# Building a Grip on an UrcA Family Protein, One Edit at a Time

The target is an UrcA family protein from Alphaproteobacteria, and the sequence shown may be just one domain of it. The binder is a minibinder of 80 residues. Here are the two chains.

Target sequence: MFRTLLASVAAVGFAGSAFAGTVFTAELESPVTKAEKIVAAKVLWNCEDTTCTAEMSRKTATVRTCKKVVKKIGKVSEFASASGALSAEELEVCNEAAK

Starting binder sequence: SEDELSEEEERRLMREIRRLAREAQASGEGADVLAARVMVRMNDLQLTDRQAINFLRRRYNFFSPEVQRILDQYIRYLLQ

Here is the predicted structure of the unmutated complex.
């Protein structure tokens, strides 16, 4: 269960925490120039270097959600939550929405 | 109107937001964490964009200036 050691919900032992959303991770193809906080997909994304993270009430990473994110932050090489990551084919479809 | 929460819904949401604010303060978490959790809670309650905008504008003075700046970015996002 190595993934649970990386997930903040599982790693900090939040027992039945209804107010901890699911952590999503987006890896950017190009790093941001400065650490920045960007609203995308109706949540706040924290971006530093190539890594952006956010909490969402949804659990599953989808192409639809990914498209909303890349419109604001640019193309991604990874889009994932604890429930799984988009495939390479799904990422290609997602990145078509990128600026 | 349809663009606004009922009084009961608004009271319920404000009760949760006050709890989130107390928890953030107790944990030493910054304004960005409180703002992010407020956004997640409004999404979880399935507020429409207009309901969210109207609620945030009505309750704006509850939030600190730092939180207000982040919520302004969110309102601008919803209006685009």
């Amino acid at each position: 269960m190595f993934r649970t050691l990386l997930a903040s919900v599982a790693a900090v032992g939040f027992a039945g925490s209804a107010f901890a959303g699911t952590v999503f991770t987006a890896e950017l193809e190009s790093p941001v120039t400065k650490a920045e906080k960007i609203v995308a997909a109706k949540v706040l994304w924290n971006c530093e270097d190539t890594t952006c993270t956010a909490e969402m009430s949804r659990k599953t990473a989808t192409v639809r959600t990914c498209k909303k994110v890349v419109k604001k932050i640019g193309k991604v090489s990874e889009f994932a939550s604890a429930s799984g990551a988009l495939s390479a084919e799904e990422l290609e479809v997602c990145n078509e929405a990128a600026k | 109107s349809e663009d606004e929460l009922s009084e009961e819904e608004e009271r319920r949401l404000m009760r949760e937001i006050r709890r989130l604010a107390r928890e953030a303060q107790a944990s030493g978490e910054g304004a960005d964490v409180l703002a992010a959790r407020v956004m997640v809670r409004m999404n979880d309650l399935q507020l429409t964009d207009r309901q969210a905008i109207n609620f945030l504008r009505r309750r704006y003075n509850f939030f600190s200036p730092e939180v207000q700046r982040i919520l302004d970015q969110y309102i601008r996002y919803l209006l685009q």

The structures here are models, and the effects on binding are computed from them; none of it has been tested in the lab.

The starting design leans mainly on a target strand running from K37 to L44. This patch is greasy at V39, V43 and L44 and positively charged at K37 and K42. Nearby sit the acidic E55 and another lysine, K72. The binder faces the patch mostly with helices 2 and 4. From helix 2, D32 lies against K37, M39 covers V43 and L44, and R37 forms a salt bridge with E55. From helix 4, Y74 and Y77 cover V39 and K42. D49, on helix 3, pairs with K42.

Each design below is compared with the baseline, meaning the best design so far. An edit is carried forward only if its design is predicted to beat that baseline.

## 1. L20I

Q: Does L20I improve predicted binding, or is it a liability?

A: Neither; it's predicted to be neutral, and the baseline stays. L20 sits on the binder's helix 1 and has no steady contact with the target. I20 has none either. Leucine and isoleucine are equally greasy and nearly the same size, so a swap away from the contacts probably changes little.

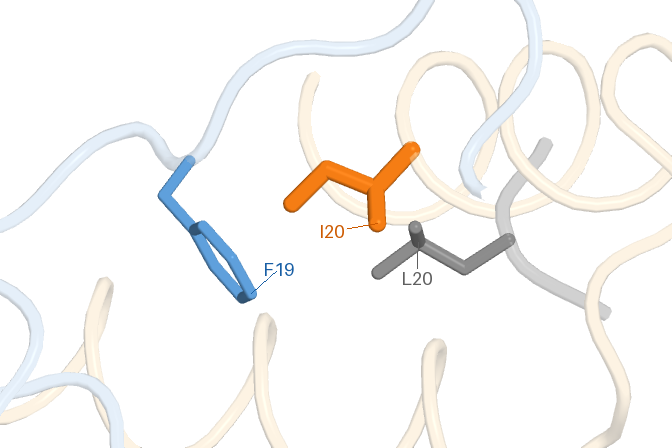
L20I on the binder, with the old side chain in gray, the new one in orange and the target's F19 in blue. Throughout, dashed lines are the polar contacts of just the one model drawn; a bond that most other predictions lack is treated as absent in the text.

## 2. L78M

Q: Is predicted binding tighter or looser after L78M?

A: Neither, really; the two designs come out about even, and the baseline stays. L78 is near the end of helix 4, where it rests against the target's K42. M78 loses that steady contact. The prediction hardly moves, which suggests that L78 was adding little, perhaps because Y74 and Y77 already cover K42.

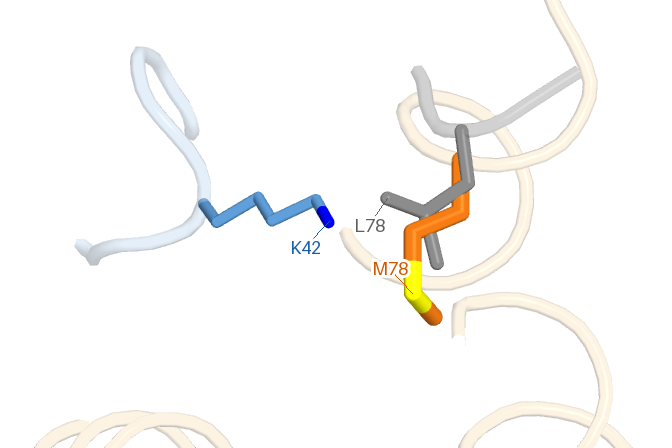
L78M on helix 4, beside the target's K42.

## 3. V40L

Q: Can the V40L variant out-bind the baseline, as modeled?

A: Yes, it's predicted to, and V40L joins the baseline. V40 sits on helix 2 and touches the target's E55. L40 keeps that contact and adds M56, while the binder's N43 now also packs against K42. Leucine is larger than valine, so the likely gain is extra greasy contact with M56.

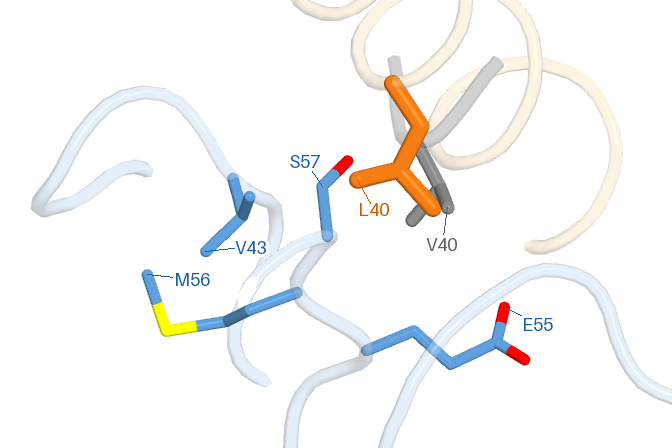
V40L on helix 2, with the target's V43, E55, M56 and S57.

## 4. E23A

Q: Does E23A improve predicted binding, or is it a liability?

A: Neither; it's predicted to be neutral, so the baseline keeps its glutamate. E23 is on helix 1 and has no steady contact with the target in this baseline. A23 has none either. The edit removes a negative charge and most of a side chain, but apparently from a spot where the target doesn't feel it.

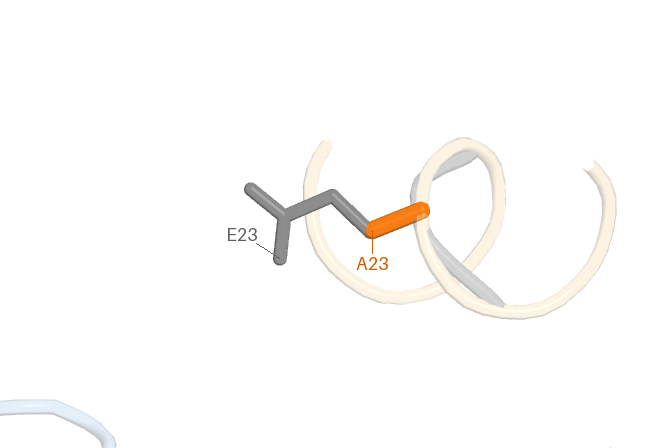
E23A on helix 1, with the old binder laid onto the new pose and no target residue close enough to be drawn.

## 5. Y77Q

Q: Is predicted binding tighter or looser after Y77Q?

A: Looser, by prediction, and the baseline stays. Y77 on helix 4 is a busy residue: it packs on the target's V39, A40, K42 and K72 and hydrogen-bonds to the backbone of A41. Q77 makes more hydrogen bonds, to the backbone of V39, A41 and K42, but packs only on A40. The binder's N43 and Q73 each lose a packing contact too. The extra hydrogen bonds probably don't make up for the lost aromatic surface.

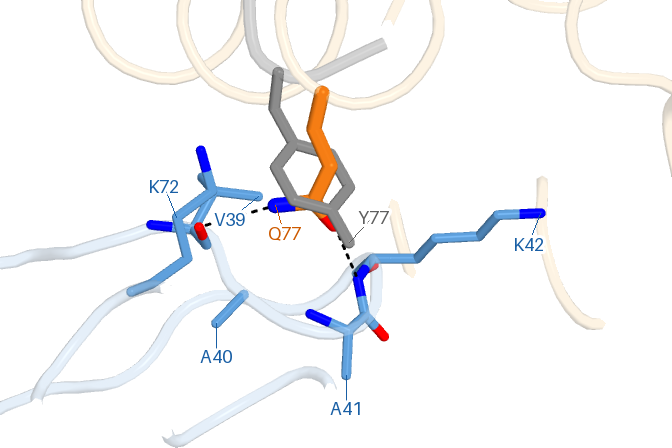
Y77Q on helix 4, with the target's V39, A40, A41, K42 and K72.

## 6. R37N

Q: Can the R37N variant out-bind the baseline, as modeled?

A: No, it's predicted to fall short, and the baseline stays. In the baseline, R37 on helix 2 forms a salt bridge with the target's E55 and a hydrogen bond to S17. N37 only grazes E55, and the binder's M39 loses its contact with V39. Asparagine is shorter and uncharged, so it can't replace arginine's pairing with an acidic residue, which is the likely cost.

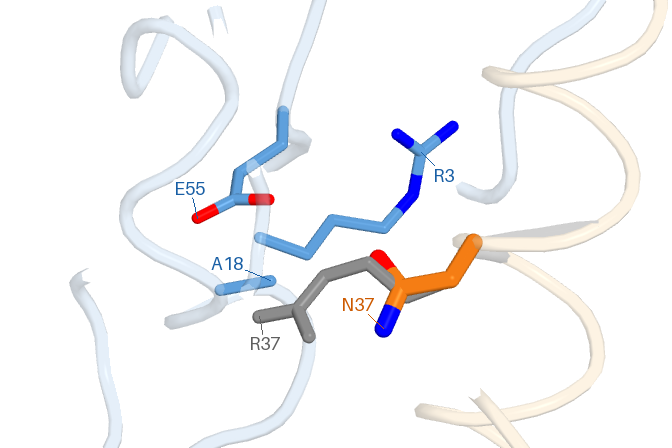
R37N on helix 2, with the old binder laid onto the new pose and the target's R3, A18 and E55.

## 7. S27I/N43V

Q: Does S27I/N43V improve predicted binding, or is it a liability?

A: It's a liability, and a large one by prediction; the baseline stays. S27, near the end of helix 1, has no steady contact to lose. N43, on helix 2, packs on the target's K42 and hydrogen-bonds to its backbone. Valine's side chain can't form that hydrogen bond, which may be part of the problem. The model finds no reliable placement for this design, so its contacts can't be read, and the two edits can't be told apart.

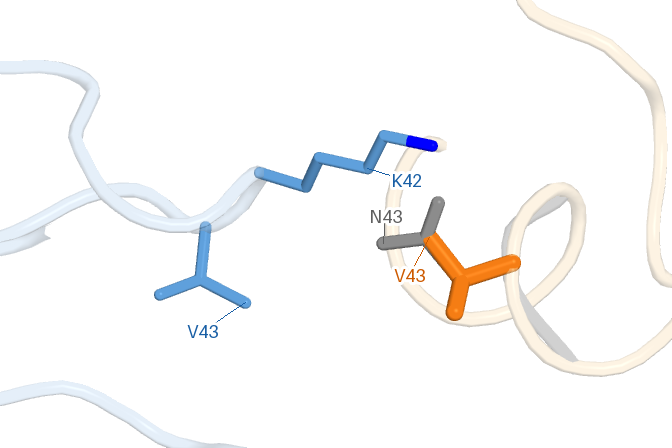
N43V from the S27I/N43V design, laid onto the baseline's pose, with the target's K42 and V43.

## 8. R37F/L40N

Q: Is predicted binding tighter or looser after R37F/L40N?

A: Looser, by prediction, and the baseline stays. F37 trades the salt bridge with the target's E55 and the hydrogen bond to S17 for packing on A18 and F19. N40 gives up its packing on E55 and M56 for a hydrogen bond to the backbone of E55. The binder's N43 also stops packing on K42. The lost charge pairing at position 37 is a plausible cause, but this design alone can't separate the two edits.

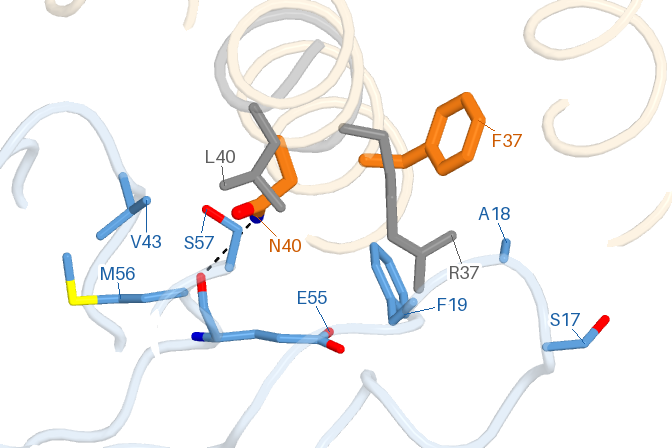
R37F and L40N on helix 2, with the target's S17, A18, F19, V43, E55, M56 and S57.

## 9. A36P

Q: Can the A36P variant out-bind the baseline, as modeled?

A: No, it's predicted to fall short, and the baseline stays. A36 sits within helix 2 and packs on the target's L44, and P36 still does. The contacts therefore don't explain the result. The likelier trouble is in the binder itself, since proline generally fits poorly in the middle of a helix.

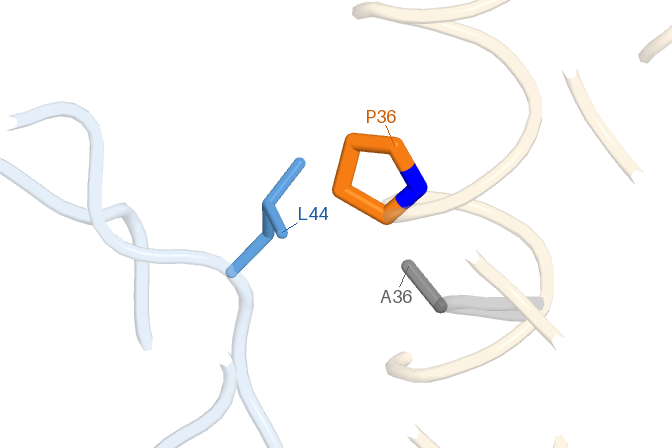
A36P on helix 2, beside the target's L44.

## 10. D32I

Q: Does D32I improve predicted binding, or is it a liability?

A: It's a liability, again a large one by prediction, and the baseline stays. D32, on helix 2, lies against the target's K37. I32 still touches K37, and the binder's L40 even picks up a contact with S57. What disappears is the negative charge facing a positively charged lysine, and that is the likely reason for the drop.

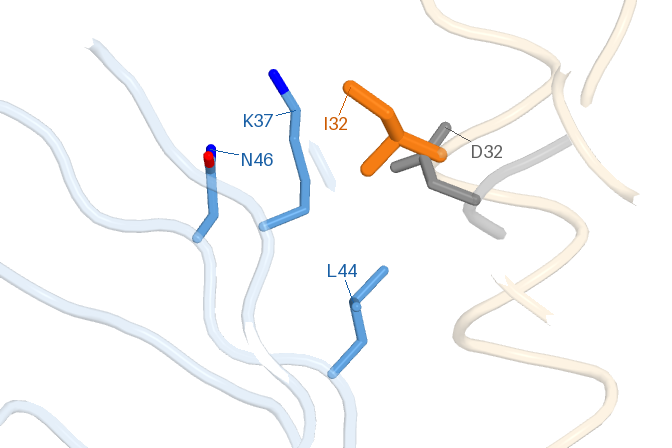
D32I on helix 2, with the target's K37, L44 and N46.

## 11. L40N/V67A

Q: Is predicted binding tighter or looser after L40N/V67A?

A: Neither, really; the prediction is about even, and the baseline stays. N40 swaps its packing on the target's E55 and M56 for a hydrogen bond to the backbone of E55, as it does alongside R37F. V67, on helix 4, has no steady contact before or after becoming alanine. Perhaps the new hydrogen bond offsets the lost greasy contact, though V67A could be masking a small effect. The result also hints that R37F did more of the damage in the R37F/L40N design.

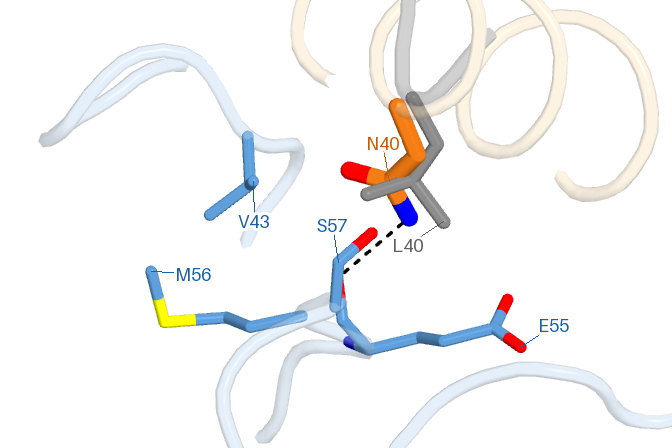
L40N from the L40N/V67A design, with the target's V43, E55, M56 and S57.

## 12. M39I

Q: Can the M39I variant out-bind the baseline, as modeled?

A: No, it's predicted to fall short, and the baseline stays. M39, on helix 2, packs on the target's V39, V43 and L44. I39 makes only glancing contact with K42, V43 and L44. The binder's R37, L40 and Y77 each gain a contact, but N43 loses its packing on K42. Isoleucine is just as greasy but shorter, so it probably fills this patch less well.

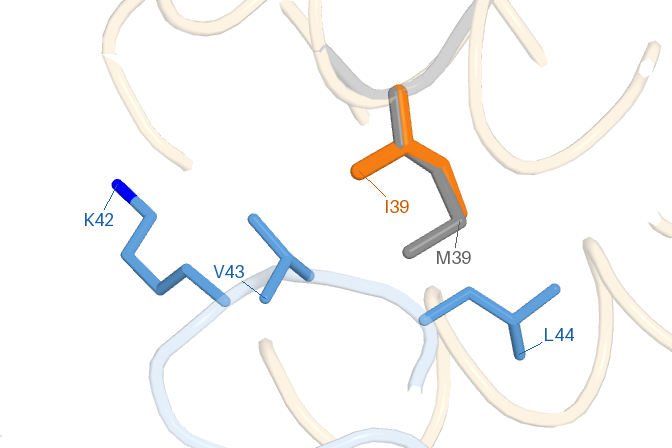
M39I on helix 2, with the old binder laid onto the new pose and the target's K42, V43 and L44.

## 13. Q73L

Q: Does Q73L improve predicted binding, or is it a liability?

A: It improves predicted binding, and Q73L joins V40L in the baseline. The contacts don't make this obvious. Q73, on helix 4, packs on the target's I38 and V39 and hydrogen-bonds to the backbone of K37 and V39, while L73 only brushes K37 and V39. Nearby, the binder's I70 gains packing on K37, Y77 shifts its hydrogen bond from the backbone of A41 to that of K42, and L78 lets go of K42. One possible reason is that a greasy side chain suits this spot better than a polar one.

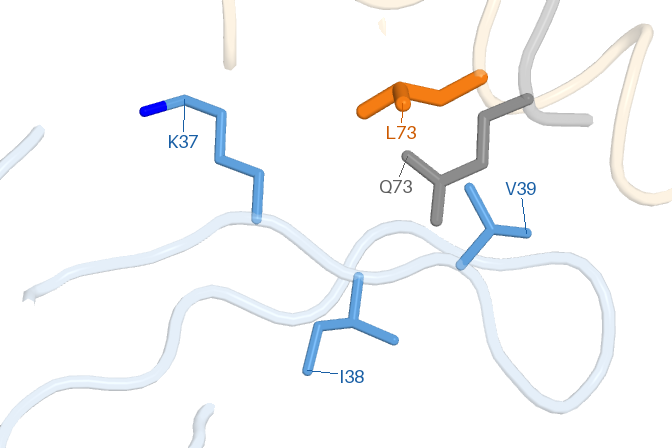
Q73L on helix 4, with the target's K37, I38 and V39.

## 14. N43I/Q80L

Q: Is predicted binding tighter or looser after N43I/Q80L?

A: Much looser, by prediction, and the baseline stays. N43 packs on the target's K42 and hydrogen-bonds to its backbone, while Q80, at the tail end of the binder, hydrogen-bonds to K72. Isoleucine and leucine side chains can't form hydrogen bonds, so both links are probably lost. The model gives no dependable pose to confirm that, or to divide the blame. Still, this is the second design to put a greasy residue at position 43 and drop sharply.

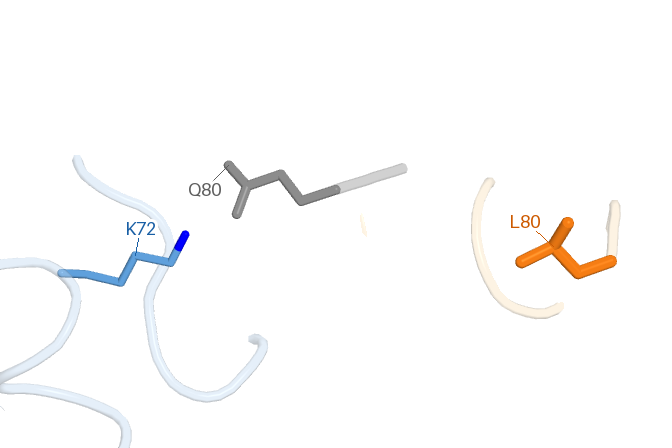
Q80L from the N43I/Q80L design, laid onto the baseline's pose, with the target's K72.

## 15. E29D/Y77F

Q: Can the E29D/Y77F variant out-bind the baseline, as modeled?

A: No, it's predicted to fall far short, and the baseline stays. E29 sits in the loop after helix 1, without a steady contact. Y77 packs on the target's V39, K42 and K72 and hydrogen-bonds to the backbone of K42. Phenylalanine keeps the aromatic ring but lacks the hydroxyl, so losing that hydrogen bond may matter. The modeled pose is too uncertain to check, and E29D may share the blame.

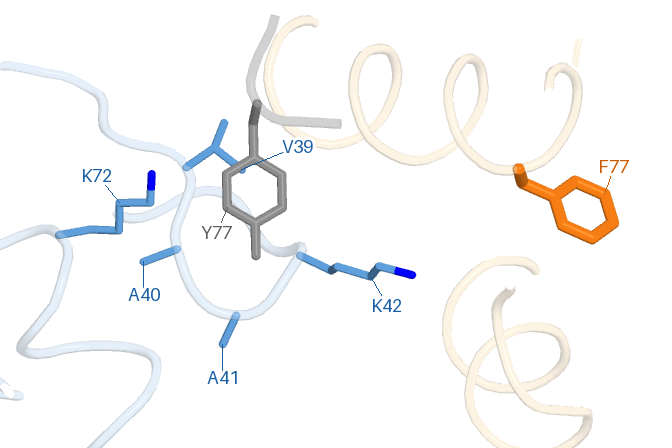
Y77F from the E29D/Y77F design, laid onto the baseline's pose, with the target's V39, A40, A41, K42 and K72.

## 16. L20I/S27Q

Q: Does L20I/S27Q improve predicted binding, or is it a liability?

A: It improves predicted binding, and both edits join the baseline. Neither L20 nor S27 has a steady contact beforehand. Now I20 packs on the target's F19 and Q27 skims F14. The binder's R19 and E23 also reach F19, and E23 hydrogen-bonds to S17. The added contact along helix 1 is the likely reason. L20I was neutral by itself, but in an earlier baseline, so the credit belongs to the pair.

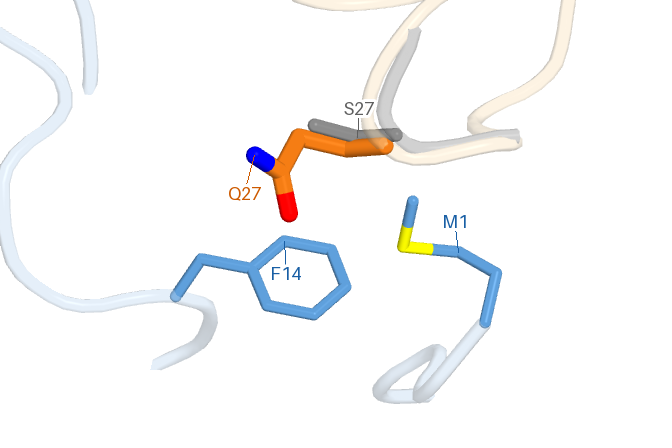
S27Q from the L20I/S27Q design, with the old binder laid onto the new pose and the target's M1 and F14.

## The best design

The last baseline is the best design overall. It carries L20I, S27Q, V40L and Q73L, and is predicted to bind far better than the starting design.

Best binder sequence: SEDELSEEEERRLMREIRRIAREAQAQGEGADVLAARVMLRMNDLQLTDRQAINFLRRRYNFFSPEVQRILDLYIRYLLQ

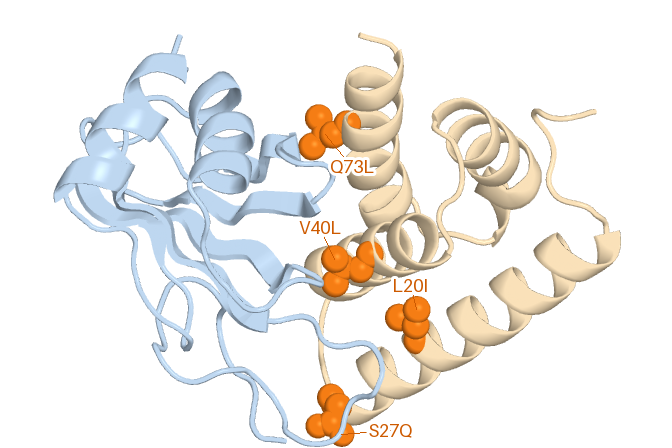
The whole complex, with the target in pale blue, the binder in pale orange and the side chains that differ from the start as orange spheres.

## What this target wants from a binder

The predictions favor a binder that covers the greasy strand and answers the charges around it. Helix 2 does much of that work. Position 39 wants a long, greasy side chain such as methionine over V39, V43 and L44. Position 37 wants arginine to pair with E55; both replacements do worse, though one came with a second edit. Position 32 wants a negative charge near K37. Position 36 accepts alanine against L44 but not proline.

Position 40 is more forgiving. Leucine beats valine there, yet asparagine holds even when paired with V67A. Position 43 seems to want asparagine, since designs with valine or isoleucine fall sharply, though never as single edits.

On helix 4, position 77 wants tyrosine. Glutamine loses too much packing, and phenylalanine does badly in a design that also changes E29. Leucine is favored over glutamine at position 73, for reasons the contacts leave unclear.

Helix 1 offers extra reach toward F14, S17 and F19. Isoleucine at 20 and glutamine at 27 are favored together, but their separate shares are unknown. E23 could be swapped for alanine without loss before it touched the target; now that it does, that result may no longer hold.

The things to avoid, on these predictions, are removing a charge that faces an opposite one, trading tyrosine's packing for extra hydrogen bonds, and placing proline inside a helix at the interface.